# Swapping residues in an antibody against a Gryllotalpicola cysteine methyltransferase

The starting design is an antibody Fv that sits on its target, a cysteine methyltransferase from Gryllotalpicola, mainly through its heavy-chain loops. All structures and outcomes here are computed predictions, untested by experiment.

Target (possibly one domain of the protein): MLPAHGLRAGRRDQLRRHHRQARPVSRAADNDRRGLREYEAAGQFEADAFAEAVLDIVAQIPPGLVMSYGGIAAELGSRASRQVGKVMAHYGSEVPWWRVVHSDGRPADGHEDEALASYRAEGTPLRHSPSGYRIAMRDATWRR

Starting design: VH: QITLKESGPTLVKPTQTLTLTCTVSGFDLAGYPIHWIRQPPGKALEWLGVIWEEVQPKYNAAFMSRLTITKDNSKNQVVLTMNNMDPVDTATYYCARFIRLIRAVKYWGQGTLVTVSS VL: DIQMTQSPSSLSASVGDRVTITCKASQDIDDVLAWYQQKPGKAPKLLIYDASTRATGVPDRFSGSGYGTDFTFTISSLQPEDIATYFCQQNKKWPRTFGQGTKLEIK

Predicted complex (target, then binder):
């Protein structure tokens, strides 16, 4: 993924290829876009519109509900659920990241114990599985 | 225009509880985590914790036994409570907002100096 | 916790000099590192994020580089208004941690 010391991975990220974005749906999402545009105005970087759209959706998922990586991609007119996963890995710490899960109800990889505390606090529907627990996707999936 | 402002007492006695309020404007507090960060005089900044939702705090382990952060979205306020204050807790306290795609703090409050002394 | 260690702790230089400050992380943080300027009595100001990207409005004389654990911050030609403390911050892992700072003075 990332290059040896001092180098970044190439720019073959598919995040900028989608043709439709979810509209900003809240004032909070608009404020994040305004802050990002402020940084863009100096020509220091280009905004990743796909990443913005993913994070805007995640920020709006209600407590106790979740979306799958694929569900978020589908909302943005994309089949690239892996690209949603990359956005979450790079930028997800400032949004309710535990509310983004695999379609089979597994929490974010490597964060299952941390996420469980949040699910219990929010009353997220869970079910038993051989690996411990999963999100009860039938009851917990947020439909926009 | 995005602003954050800390308010509360500037002098606290040892063993007392500190309560600071961060009032935000220029954005809707709902959906935005707010961080608390402090700086002892002449020393490095220390991250204290963050709150995503009214029930989703995350604390620095060094402070978690004494620290409570709460968020009231309808009032645009985030409250820091720190029990059992000690002179070593003397610091300037900031509330702060990161920008999601920047992964760094852009918006700092002005800071409030809290002195813990007899 | 990831420790962030800066060198030097203080530095004195003349106007026009090239200034270099380093920051070392105790664990790999990729490029998730920011540099801040802090003047006395003021909140920090973001200069550089993602190790090398200048924040909006930051003069070209400020730059950053690095990946993994070793990071460098450079002022290419020191100006009188650059008197401040400079520090790094990692945002890769919890808790967020800061370097102890480098106090920069003009000779």
């Amino acid at each position: 993924m990332l290059p040896a010391h001092g180098l970044r991975a190439g720019r073959r990220d598919q995040l900028r290829r989608h043709h439709r974005q979810a509209r900003p749906v809240s004032r909070a999402a608009d404020n994040d876009r305004r802050g990002l545009r402020e940084y863009e105005a100096a020509g220091q970087f280009e905004a990743d519109a796909f990443a913005e759209a993913v994070l805007d959706i995640v920020a709006q998922i209600p407590p106790g509900l979740v979306m799958s990586y694929g569900g978020i991609a589908a909302e943005l007119g994309s089949r690239a659920s892996r690209q949603v996963g990359k956005v979450m890995a790079h930028y997800g710490s400032e949004v309710p990241w535990w509310r983004v899960v695999h379609s089979d109800g597994r929490p974010a990889d490597g964060h299952e114990d941390e996420a469980l505390a949040s699910y219990r606090a929010e009353g997220t529907p869970l079910r038993h599985s051989p690996s411990g627990y999963r999100i009860a996707m039938r009851d917990a999936t947020w439909r926009r | 225009q995005i602003t954050l402002k800390e308010s509360g007492p500037t002098l606290v006695k040892p063993t007392q509880t500190l309560t600071l309020t961060c009032t935000v404007s220029g954005f809707d507090l709902a959906g935005y985590p707010i961080h608390w960060i402090r700086q002892p005089p002449g020393k490095a900044l220390e991250w204290l914790g963050v709150i995503w939702e009214e029930v989703q705090p995350k604390y620095n382990a060094a402070f978690m036994s004494r620290l409570t952060i709460t968020k009231d979205n309808s009032k645009n306020q985030v409250v820091l409570t720190m029990n059992n204050m000690d002179p070593v807790d003397t610091a300037t306290y900031y509330c702060a907002r990161f920008i999601r795609l920047i992964r760094a703090v852009k918006y700092w409050g002005q800071g409030t100096l809290v002195t813990v002394s007899s | 916790d990831i420790q962030m260690t800066q060198s030097p702790s203080s530095l004195s230089a003349s106007v026009g000099d090239r200034v270099t400050i380093t920051c070392k992380a105790s664990q790999d943080i990729d490029d998730v590192l920011a540099w801040y300027q802090q003047k006395p009595g003021k909140a920090p100001k973001l200069l550089i994020y993602d190790a090398s990207t200048r924040a909006t409005g930051v003069p070209d004389r400020f730059s950053g580089s690095g990946y993994g654990t070793d990071f460098t911050f450079t002022i290419s030609s020191l100006q009188p208004e650059d008197i401040a403390t400079y520090f790094c911050q990692q945002n890769k892992k919890w808790p967020r941690t800061f370097g102890q700072g480098t106090k920069l003075e003009i000779k």

Numbering runs sequentially along each chain, not by an antibody scheme. Heavy-chain P33, H35 and F98 and light-chain R96 surround E94 in a target loop. CDR-H2 reaches target W98, R99 and the stretch from E114 to E122, while CDR-H3 lies against helical target residues including E52, L55 and Y91.

Each step makes one swap in the baseline, the best design so far.

## 1. Light-chain D31W

Light-chain D31, in CDR-L1, has no steady target contact. Is D31W predicted to improve on the baseline?

No, it is a large step backward. The model cannot place the variant reliably, so no contacts explain the loss.

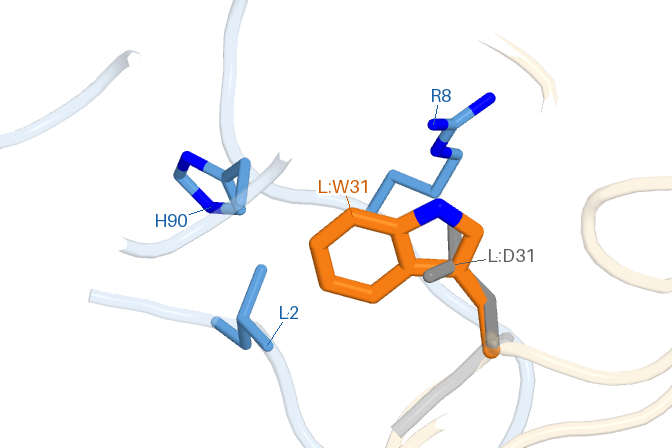
Light-chain D31W overlaid on the earlier pose, with the old side chain gray, the new one orange and target L2, R8 and H90 blue. Each close-up shows one of several predicted models, with close polar atoms joined by dashes; the description keeps to bonds found in a majority of the models.

## 2. Light-chain R96P

Light-chain R96, in CDR-L3, hydrogen-bonds to target S93 and forms a salt bridge with target E94. Does R96P tighten or loosen the modelled complex?

It loosens it greatly, leaving no dependable pose. Proline can supply neither interaction, which probably explains the loss.

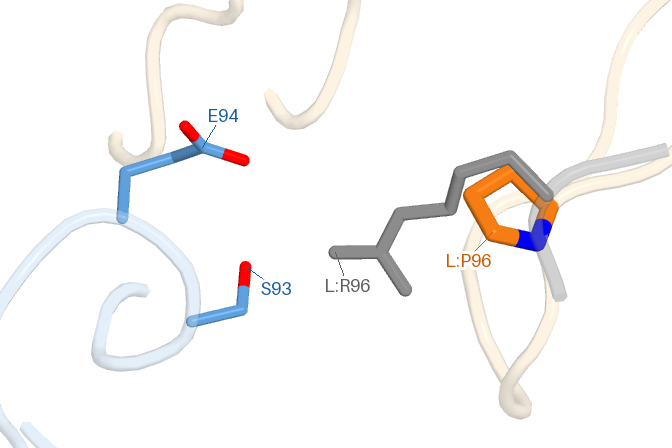
Light-chain R96P overlaid on the earlier pose, with target S93 and E94.

## 3. Heavy-chain L101I

Heavy-chain L101, in CDR-H3, rests against target L36, E52, L55 and Y91. Is L101I predicted to bind more strongly or more weakly?

Neither: it is about equivalent, and the baseline keeps leucine. In a shifted pose, isoleucine meets target D48 and E52. CDR-H2 loses contacts while heavy-chain R103 and light-chain W94 gain some, perhaps evening things out.

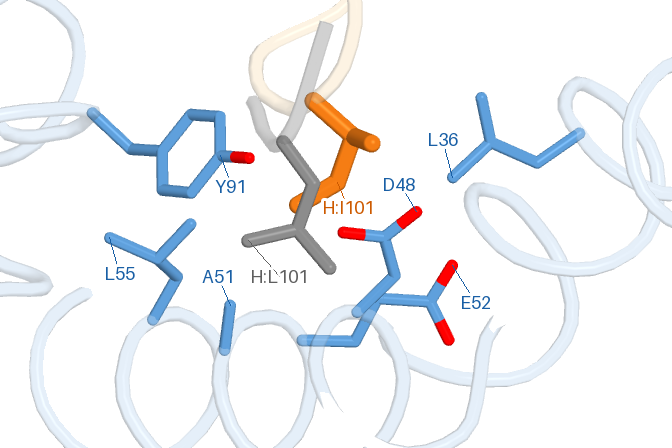
Heavy-chain L101I with target L36, D48, A51, E52, L55 and Y91.

## 4. Light-chain D31Q

Light-chain D31, with no regular target partner, becomes a neutral amide. Is D31Q worth synthesizing for tighter binding?

No, it is predicted to bind worse, and its placement is uncertain. Both swaps here remove a negative charge, so longer-range attraction to the target may matter.

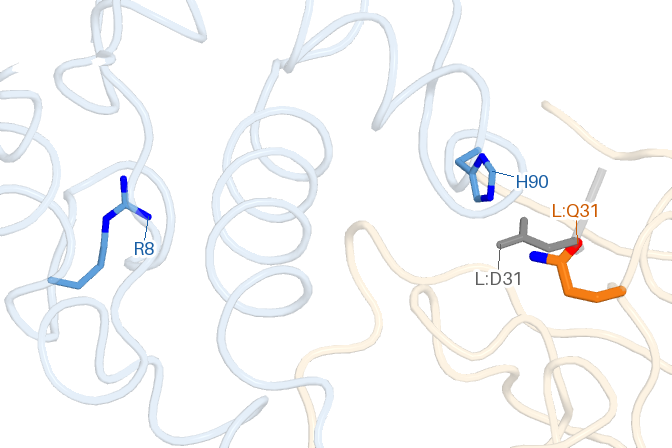
Light-chain D31Q with target R8 and H90.

## 5. Heavy-chain R97Y

Heavy-chain R97, at the base of CDR-H3, makes no lasting target contact. How does R97Y affect predicted binding?

It impairs it. Tyrosine makes no lasting contact either, yet the antibody docks differently. Arginine may help support the loop's shape.

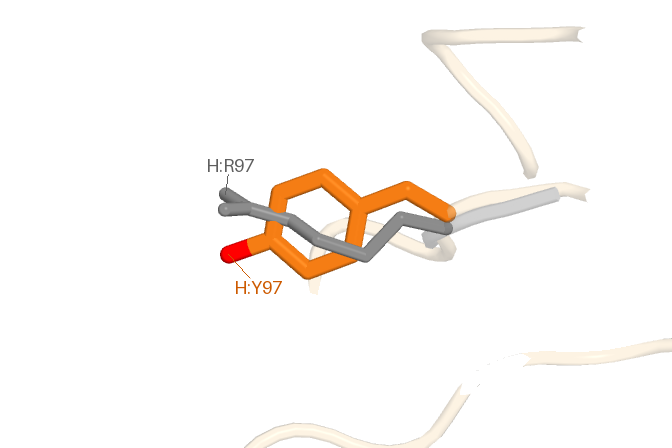
Heavy-chain R97Y, with the old binder overlaid on the new pose and no target residue close enough to draw.

## 6. Light-chain R96F

Light-chain R96, the polar partner of target S93 and E94, becomes aromatic. Does R96F impair predicted binding?

Yes, severely, and no reliable pose emerges. Phenylalanine retains bulk yet fares badly like proline, suggesting that charge and hydrogen bonding are what count.

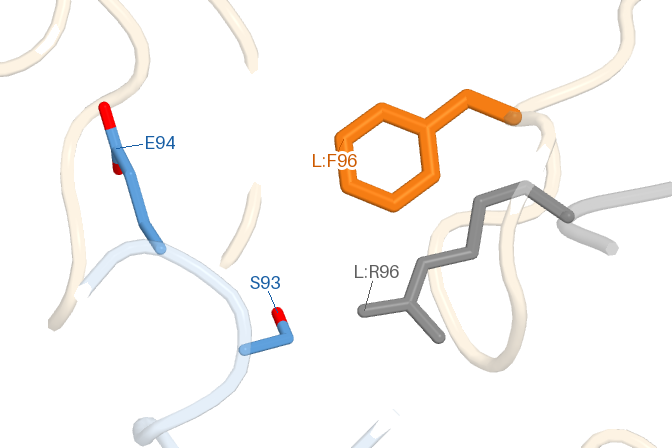
Light-chain R96F with target S93 and E94.

## 7. Heavy-chain R100K

Heavy-chain R100, in CDR-H3, lies against target L55 and V95. Is R100K expected to improve on the baseline?

No, it is a major setback. The model finds no convincing pose although the charge is kept. In this version of the loop, arginine's reach or flat tip may matter.

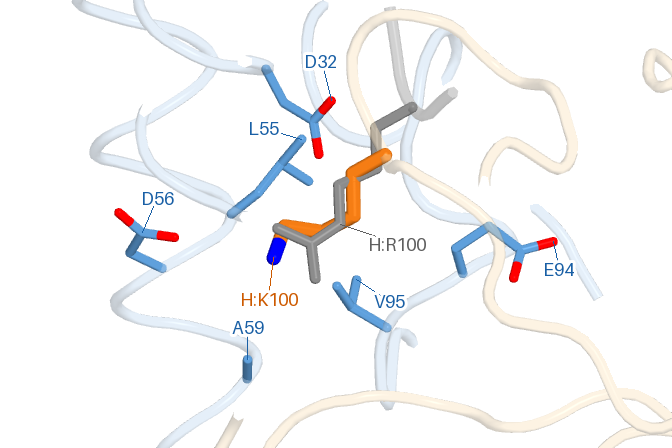
Heavy-chain R100K with target D32, L55, D56, A59, E94 and V95.

## 8. Heavy-chain W52F

Heavy-chain W52, in CDR-H2, hydrogen-bonds to the backbone of target S93 and presses against target V95 and W98. Does W52F tighten or loosen the computed complex?

It loosens it sharply, and the pose becomes uncertain. Phenylalanine's smaller ring lacks tryptophan's NH donor, so both packing and hydrogen bonding probably suffer.

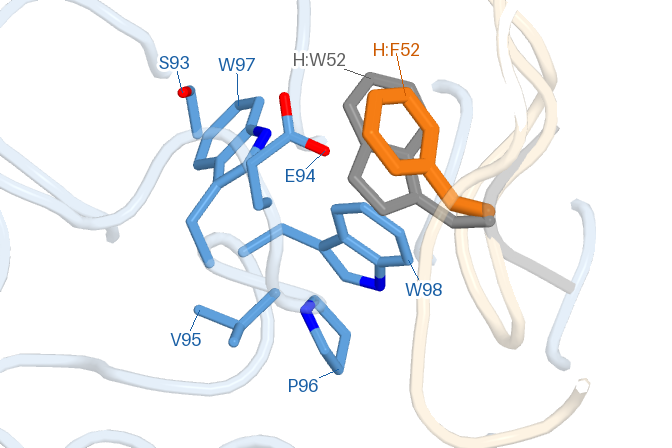
Heavy-chain W52F overlaid on the earlier pose, with target S93 through W98.

## 9. Heavy-chain I99G

Heavy-chain I99 sits in CDR-H3 without consistently touching the target. Is I99G predicted to make a stronger or a weaker binder?

A far stronger one, and it becomes the baseline. Glycine has no steady contact either, but the pose shifts. Heavy-chain L101 gains packing with target D48 and A51, and heavy-chain E53 with target W98, while heavy-chain R100 leaves target V95. Glycine's small size and backbone freedom may let its neighbours settle better.

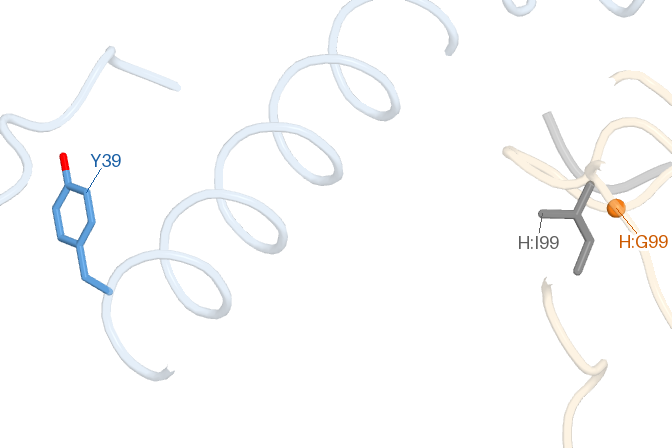
Heavy-chain I99G with target Y39.

## 10. Heavy-chain W52H

Heavy-chain W52 now hydrogen-bonds to the target backbone at S93 and V95, and nestles against both, plus target W97 and W98. Is W52H worth making for tighter binding?

No, it is expected to bind worse. The pose moves, and histidine keeps only the packing with target W98. Its ring is probably too small to span this loop.

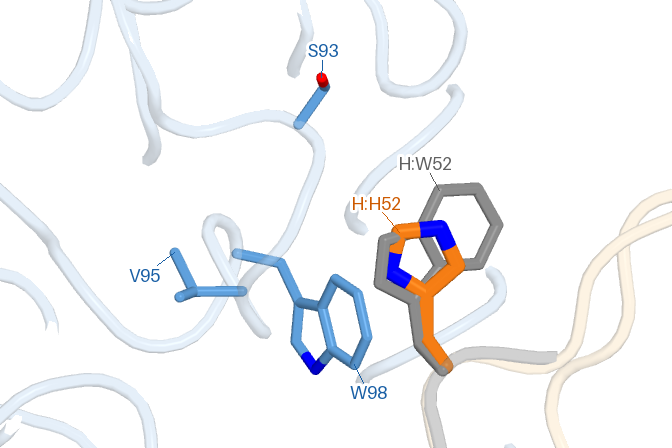
Heavy-chain W52H, the old binder overlaid on the new pose, with target S93, V95 and W98.

## 11. Heavy-chain R100K

In the current baseline, heavy-chain R100 touches target L55 and forms a salt bridge with target D56. What does R100K do to predicted binding here?

It leaves it about unchanged, and arginine stays. In a shifted pose, lysine rests on target E52 and pairs with the charges of both E52 and D56. The contrast with step 7 suggests that the neighbouring glycine helps the loop accommodate lysine.

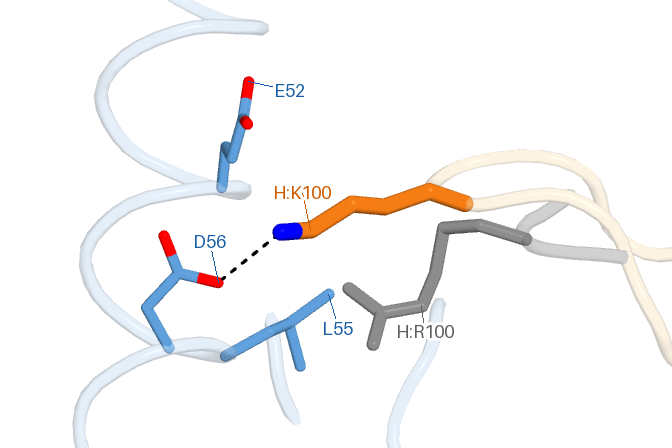
Heavy-chain R100K with target E52, L55 and D56.

## 12. Heavy-chain E53D

Heavy-chain E53, in CDR-H2, leans on target W98 and R99, forming a salt bridge with the latter. Is modelled binding impaired by E53D?

Not at all: it is enhanced, and the swap joins the baseline. Aspartate keeps the bridge, though it sits near the like charge of target E122. As the pose adjusts, heavy-chain V55 meets target P63, and heavy-chain W52 loses packing with target S93 and W97. The shorter acid may seat CDR-H2 better overall.

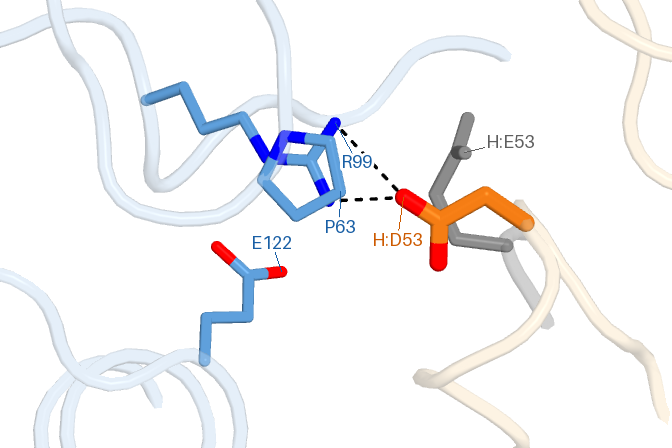
Heavy-chain E53D, the old binder overlaid on the new pose, with target P63, R99 and E122.

## 13. Heavy-chain D53Q

Heavy-chain D53 pairs with target R99 and lies close to acidic target E122. Is D53Q a predicted improvement on the baseline?

No, it is a step backward. Glutamine only grazes target A59, I61, P96 and R99. In the shifted pose, heavy-chain W52 regains packing with target S93, but heavy-chain V55 loses target P63. The salt bridge seems to outweigh any relief from charge repulsion.

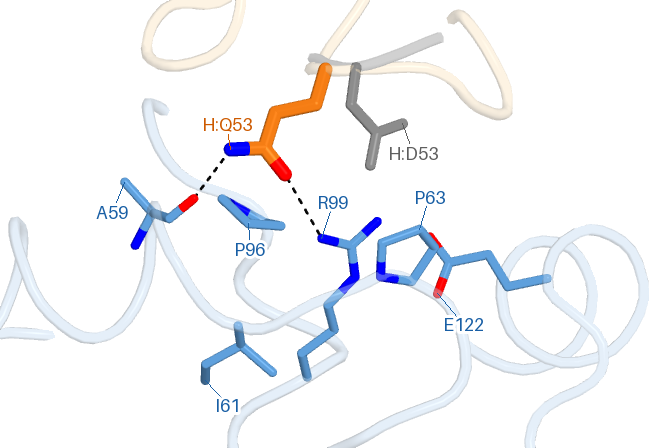
Heavy-chain D53Q with target A59, I61, P63, P96, R99 and E122.

## 14. Heavy-chain W52H

Heavy-chain W52 still hydrogen-bonds to the target backbone at S93 and V95 and rests against target V95 and W98. Does W52H tighten or loosen this modelled complex?

It loosens it greatly. Histidine keeps the bond to target S93 and the packing with W98 but loses V95, while a pose shift moves heavy-chain V55 from target P63 to A121. A hydrogen bond apparently cannot make up for tryptophan's broad ring.

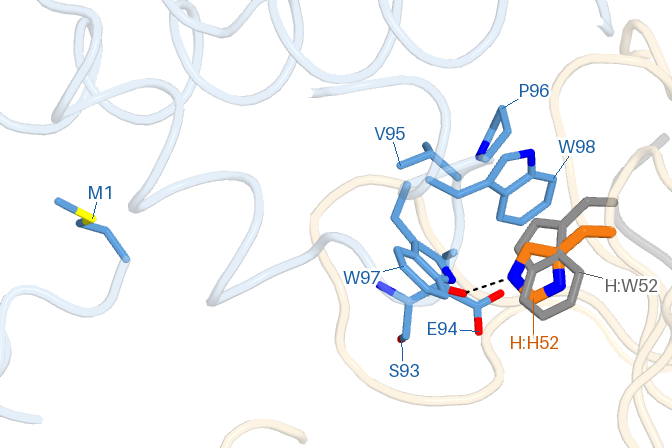
Heavy-chain W52H with target M1 and S93 through W98.

## 15. Heavy-chain P57A

Heavy-chain P57, in CDR-H2, has no persistent target contact. Is P57A predicted to bind more strongly or more weakly than the baseline?

More strongly, so it is carried forward. The pose shifts, but alanine has no persistent contact to explain the gain. Removing proline's backbone constraint may help the flanking heavy-chain Q56 and K58 fit the target.

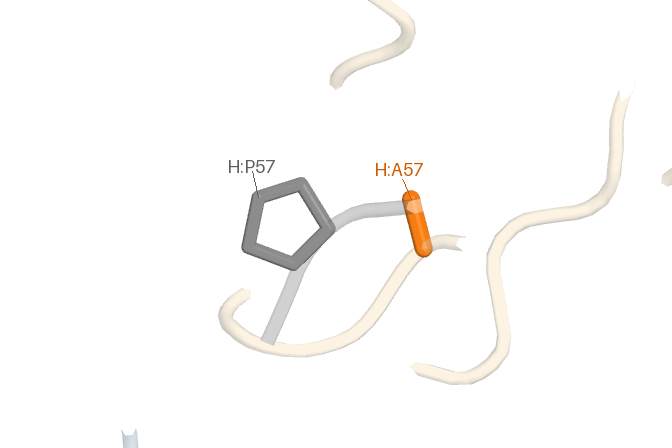
Heavy-chain P57A, with no target residue close enough to draw.

## What this target wants from a binder

The best design carries heavy-chain I99G, E53D and P57A. It is predicted to bind far better than the start, with a confidently modelled interface.

Final design: VH: QITLKESGPTLVKPTQTLTLTCTVSGFDLAGYPIHWIRQPPGKALEWLGVIWDEVQAKYNAAFMSRLTITKDNSKNQVVLTMNNMDPVDTATYYCARFGRLIRAVKYWGQGTLVTVSS VL: DIQMTQSPSSLSASVGDRVTITCKASQDIDDVLAWYQQKPGKAPKLLIYDASTRATGVPDRFSGSGYGTDFTFTISSLQPEDIATYFCQQNKKWPRTFGQGTKLEIK

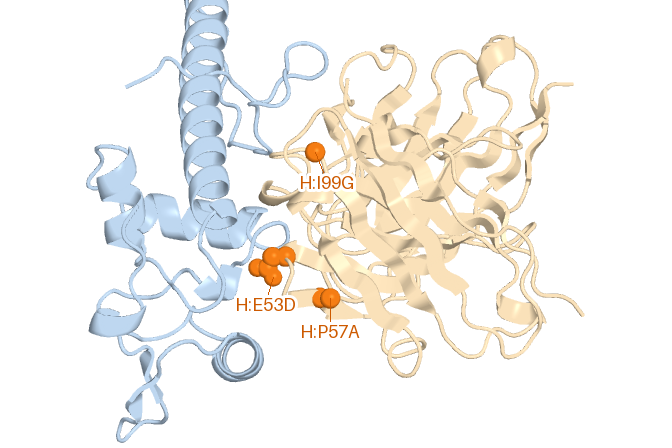
The final complex, with the target pale blue, the binder pale orange and side chains that differ from the start as orange spheres.

Along the target's S93 to W98 stretch, the predictions favor tryptophan at heavy-chain 52 for broad packing and backbone hydrogen bonding, and arginine at light-chain 96, which bonds to target S93 in the final model. Heavy-chain P33, H35 and F98 surround target E94, while heavy-chain V55, Q56, K58 and R103 extend the interface, though none of these was varied.

The predictions also favor complementary charges: a short acid at heavy-chain 53 facing target R99, and a base at heavy-chain 100 facing target D56. Arginine is the safer base, since lysine matches it only with the neighbouring glycine. At heavy-chain 101, leucine and isoleucine serve about equally in the starting loop. Small residues beside the contacts, glycine at heavy-chain 99 and alanine at 57, are preferred.

The models argue against smaller rings at heavy-chain 52 and against uncharged replacements at heavy-chain 53 or light-chain 96. The same caution applies to light-chain D31 and heavy-chain R97, even though neither steadily touches the target.